The target was a pectinesterase inhibitor domain-containing protein from Lithospermum erythrorhizon.

Target sequence: MKNLLSYYTTLSFLLLASQINADIVDSTCKGTPNYKLCVDILRKDPRSSTADIKGLALITVNALQAHTIETLGKIKNLRKSMPGLEVTLSGCKKNYDVVVNYDIPEAFEGLQKGNAKFAESGVADAAVEAELCEGSFGGSKSPLNEANKLEGEIANVARQIIRKLL

Starting binder sequence: SEEEREFEIHEQFKSLLRDVAKKLSSAKENGASEEEIEKYKKELKELIEIAEKNGLFSEFQKRQRDWLKELVENL

All structures and shifts in binding described here were predicted, and none was measured.

The first round made L17M in the binder's first helix, where Leu17 grazed the target's Tyr102. Computed binding went down, so the starting design remained the template, the best design so far. Met17 made the same marginal contact, but the binder's loop lost hydrogen bonds to the target's Glu106, Glu109 and Lys113, suggesting an indirect cost.

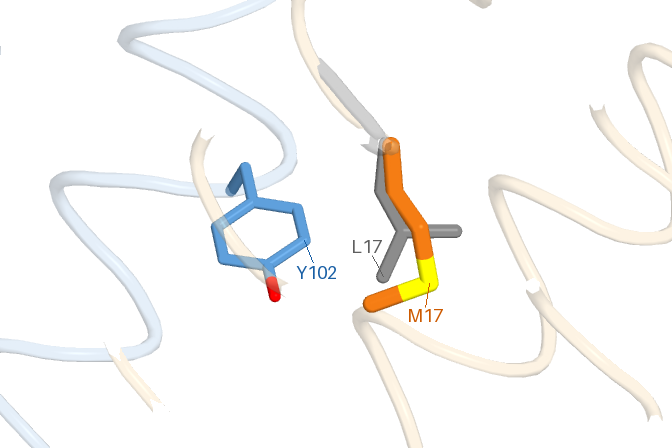
L17M beside target Tyr102, with the old side chain in gray, the new one in orange and the target in blue. Each close-up shows one of several predicted models, with close polar atoms joined by dashes; the text follows the consensus of the predictions, so the two can differ.

Q64M replaced a third-helix glutamine that lay against the target's Tyr102 and hydrogen-bonded to its backbone. The change was predicted to be strongly deleterious. The binder could not be placed reliably, so the cause was uncertain, although methionine's side chain cannot donate that hydrogen bond.

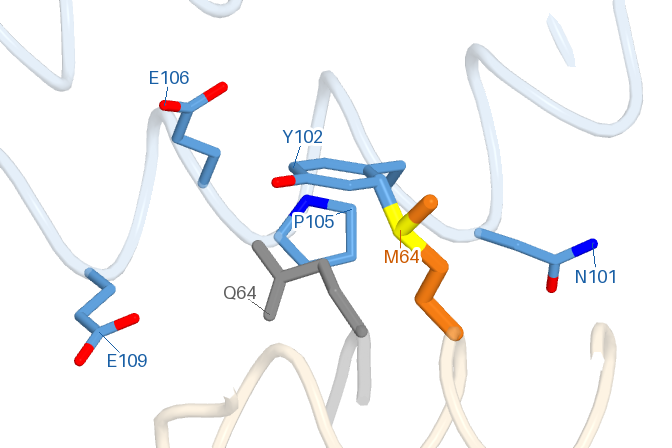
Q64M with target Asn101, Tyr102 and Pro105.

Next came S26D+E59A+W67K+N74E. Binder Ser26 had touched target Lys94, Glu59 had made a backbone hydrogen bond to target Lys113, and Trp67 had covered target Val98, Asn101 and Tyr102; Asn74 had no steady partner. The modelled interaction became much weaker, and no dependable complex emerged. Exchanging a broad aromatic ring for a charge was a plausible cause, but the four effects could not be separated.

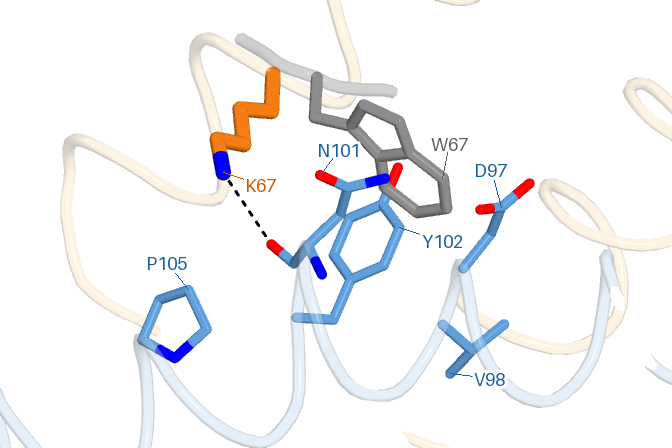
W67K with target Val98, Asn101 and Tyr102.

L17F returned to the leucine at the edge of the target's Tyr102. Computed binding went up, and this variant became the template. Phe17 had no steady target contact, but binder Glu4 gained a salt bridge to target Lys117, Phe7 reached target Ser121, and His10 hydrogen-bonded to target Tyr102, while binder Lys14 and Arg18 lost some packing. The rigid ring may have settled the helix in a way that flexible methionine did not.

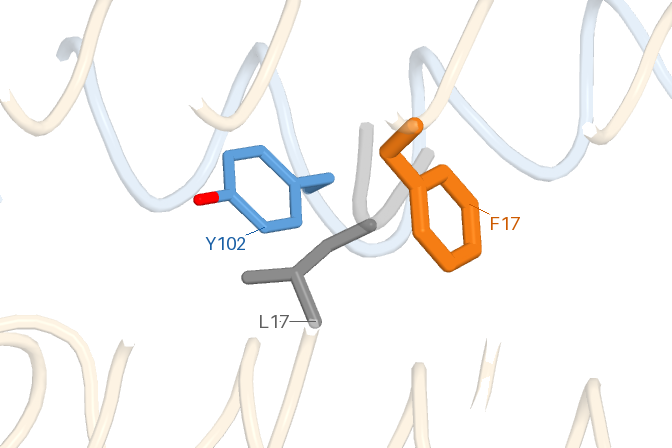
L17F with target Tyr102.

In the third helix, R63H altered an arginine that only brushed the target's Pro105. The modelled interaction weakened sharply, and arginine was kept. His63 lightly touched target Asn101, binder Gln64 regained its bond to the backbone of target Tyr102, and binder Glu4 lost its salt bridge. These modest differences did not explain so large an effect.

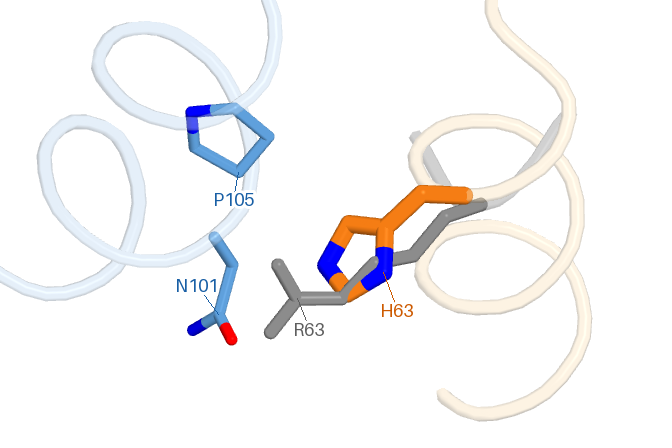
R63H with target Asn101 and Pro105.

F7V+R63K+W67H+L68V involved both contacting helices. Phe7 had rested on the target's Lys117, Phe118 and Ser121, Arg63 near its Pro105, Trp67 on its Asp97, Val98 and Asn101, and Leu68 on its Tyr102. Computed binding fell steeply, and the set was discarded. No reliable arrangement was found. Every replacement was smaller, so lost packing was a likely cause, though no single change could be blamed.

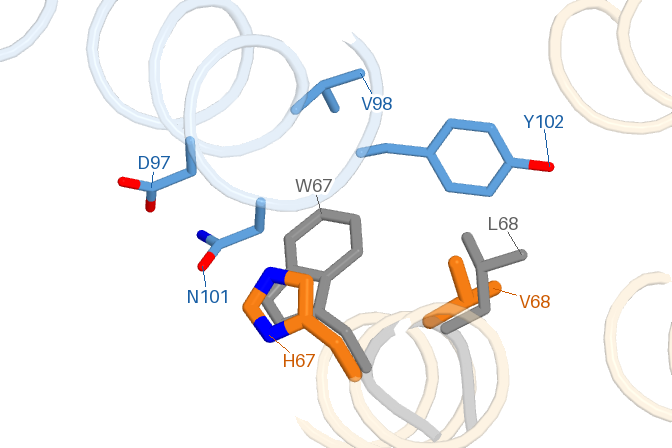
W67H+L68V, laid onto the earlier design's pose, with target Asp97, Val98, Asn101 and Tyr102.

E59D shortened an acidic loop residue that made a backbone hydrogen bond to the target's Lys113. It was predicted to be beneficial and joined L17F in the template. Asp59 kept the same bond, so the contacts offered no explanation; the shorter side chain may have suited the loop's shape.

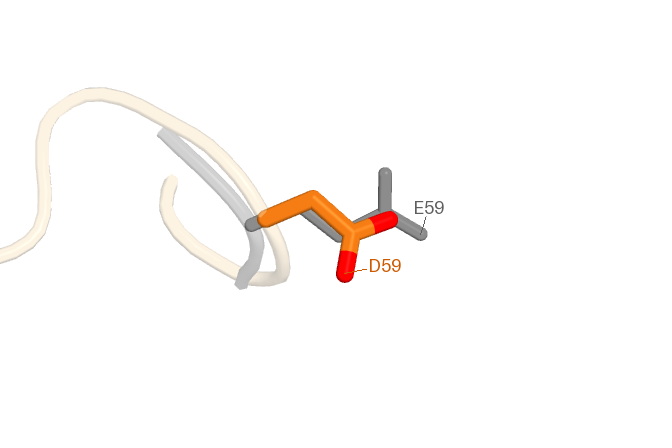
E59D, with no target residue close enough to be drawn.

Q64T put threonine where glutamine now leaned on the target's Tyr102 and Pro105. The modelled interaction got far weaker, and the template stood. Thr64 still touched Tyr102 and hydrogen-bonded to the backbone of target Asn101, but the binder shifted. Its Gln61 gained contacts with target Glu109, while its His10 and Asp59 lost their hydrogen bonds and its Phe60 left target Gly110. With these neighbours, the shift apparently cost more than it returned.

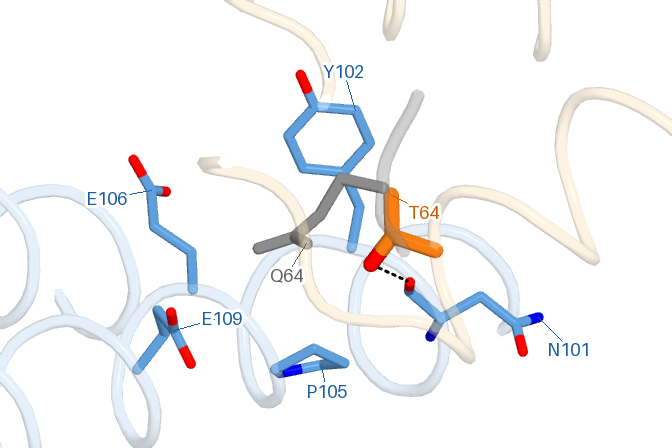
Q64T with target Asn101, Tyr102 and Pro105.

Back in the loop, Q61R replaced a glutamine that touched the target's Phe118 and made a backbone hydrogen bond to its Glu109. The change was predicted to be neutral and was not adopted. Arg61 kept that bond and formed a salt bridge with target Glu106, but both it and binder His10 lost contact with Phe118, perhaps cancelling the gain.

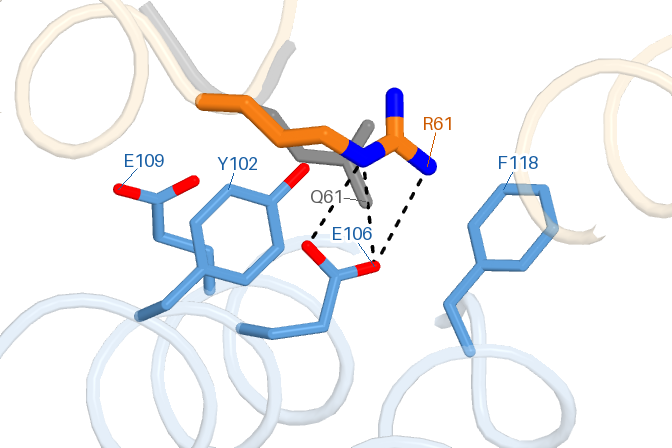
Q61R with target Glu106, Glu109 and Phe118.

E11Q removed the charge from a first-helix glutamate that hydrogen-bonded to the target's Ser121, close to its acidic Glu106 and Asp125. Computed binding went down, leaving the template as it was. Gln11 kept the hydrogen bond and escaped the apparent repulsion, so the contacts did not account for the decline.

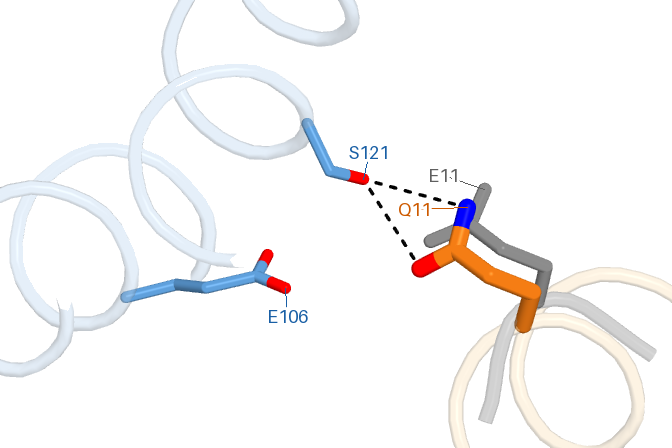
E11Q with target Glu106 and Ser121.

F60V exchanged the loop phenylalanine that lay across the target's Glu109, Gly110, Lys113 and Phe118. A much weaker modelled interaction ruled it out. Val60 reached only Glu109 and Lys113, and binder Arg18 lost its salt bridge to target Asp125. Valine was probably too small to span this patch.

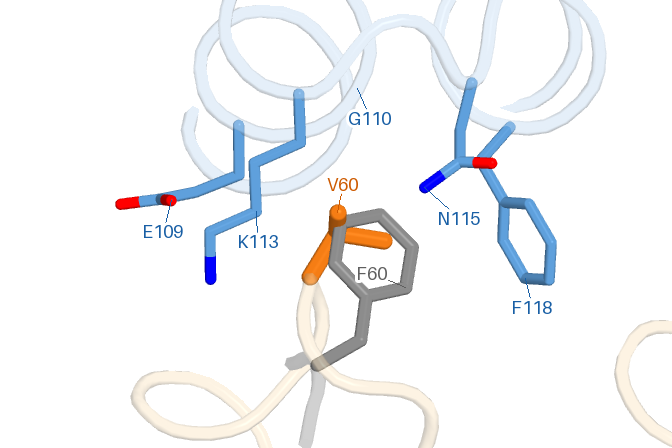
F60V with target Glu109, Gly110, Lys113 and Phe118.

F60K substituted a long, charged side chain for the same ring on the same patch. This was predicted to be strongly deleterious, and Phe60 stayed. Lys60 merely skimmed target Glu109, Lys113 and Asn115, and new first-helix contacts with target Asp125 and Glu129 did not compensate. Together with valine, it suggested that the site needed a broad nonpolar face.

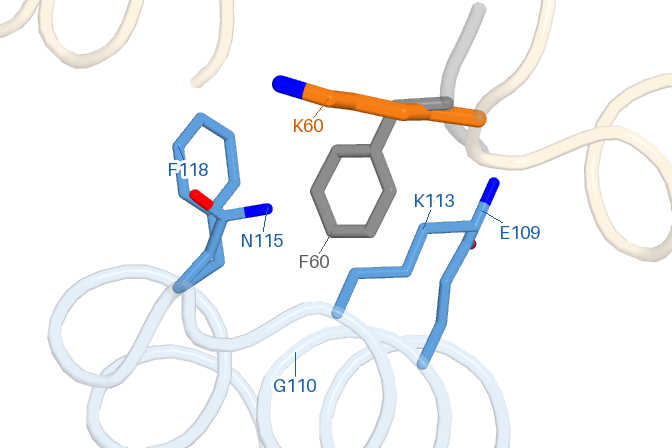
F60K with target Glu109, Lys113 and Asn115.

R18H changed the first-helix arginine that formed a salt bridge with the target's Asp125. Computed binding was essentially unchanged, and the template was retained. His18 hydrogen-bonded to Asp125 and rested against target Val98 and Tyr102, while binder Lys14 traded its salt bridge with Asp125 for one with target Asp103. Gains and losses seemed to balance.

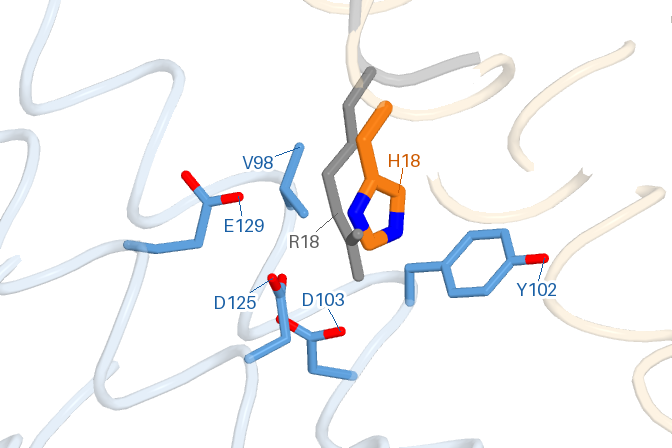
R18H, with the old binder laid onto the new pose, beside target Val98, Tyr102 and Asp125.

E11Q+R18K+Q61R+Q64T combined three earlier changes with a new one. In the template, Glu11 bonded to the target's Ser121, Arg18 paired with its Asp125, Gln61 met its Glu109 and Phe118, and Gln64 touched its Tyr102 and Pro105. The modelled interaction got stronger, and all four changes entered the template. Lys18 lay against target Val98 and formed salt bridges with target Asp103, Asp125 and Glu129. Arg61 lay along target Glu106 and paired with target Glu109, while Gln11 and Thr64 made the same contacts as when introduced singly. Binder Phe17 now reached target Tyr102. Better charge pairing may have supported the arrangement around Thr64, but R18K was never tested alone and could not be given the credit.

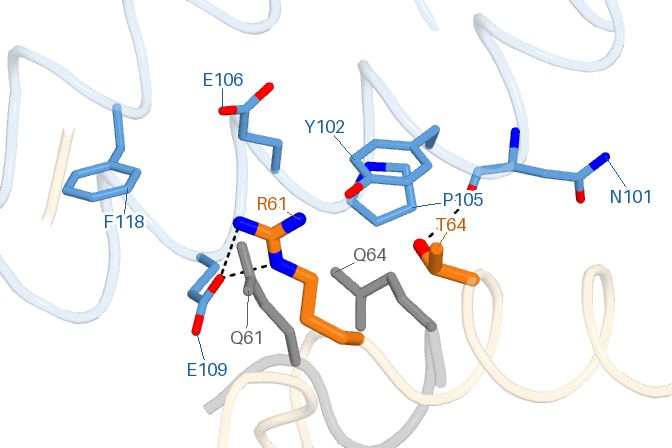
Q61R+Q64T, with the old binder laid onto the new pose, beside target Asn101, Tyr102, Glu106 and Glu109.

W67F placed a smaller aromatic ring where tryptophan covered the target's Asp97, Val98, Asn101 and Tyr102. Computed binding dropped sharply, and the change was rejected. Phe67 no longer reached Tyr102, and although binder Leu68 gained that contact, binder Phe17 lost it. The binder's Lys18 and Lys22 also left target Val98. The larger indole probably helped both helices sit against this patch.

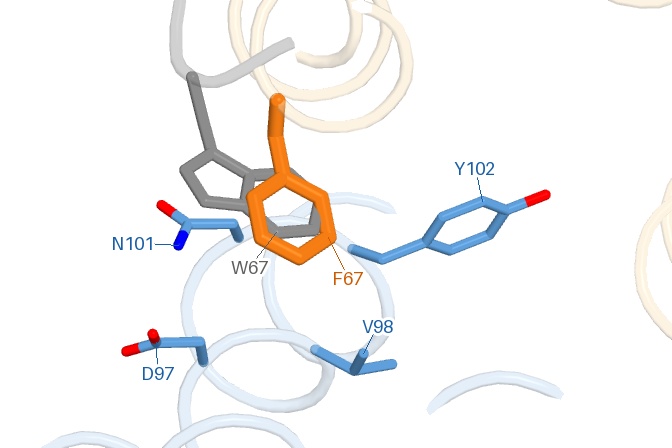
W67F with target Asp97, Val98, Asn101 and Tyr102.

The best design overall carried E11Q+L17F+R18K+E59D+Q61R+Q64T. Its predicted binding was far stronger than that of the starting design, and its interface was modelled with confidence.

Final binder sequence: SEEEREFEIHQQFKSLFKDVAKKLSSAKENGASEEEIEKYKKELKELIEIAEKNGLFSDFRKRTRDWLKELVENL

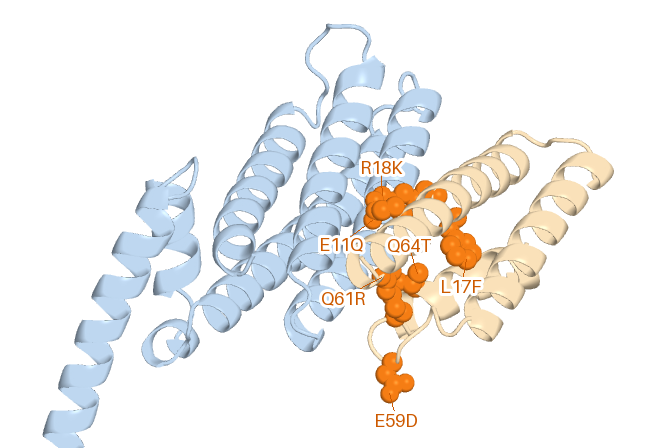
The whole final complex, with the target in pale blue, the binder in pale orange and side chains that differ from the start as orange spheres.

Overall, the predictions favored large aromatic residues at two binder positions: Trp67 over the target's Val98 and Tyr102, and Phe60 against its Glu109 and Lys113. Phenylalanine was also preferred at binder position 17 and aspartate at 59, while Phe7, never changed alone, covered target Lys117 and Phe118. The favored design met the target's acidic Asp103, Glu106, Glu109, Asp125 and Glu129 with positive side chains at binder positions 14, 18, 22 and 61, although charge at 18 or 61 made little difference in single changes.

The predictions disfavored smaller or charged replacements at binder positions 60 and 67, histidine at 63, and methionine at 17 or 64. Gln11 and Thr64 each lowered computed binding alone and were favored only as part of a set with Lys18 and Arg61.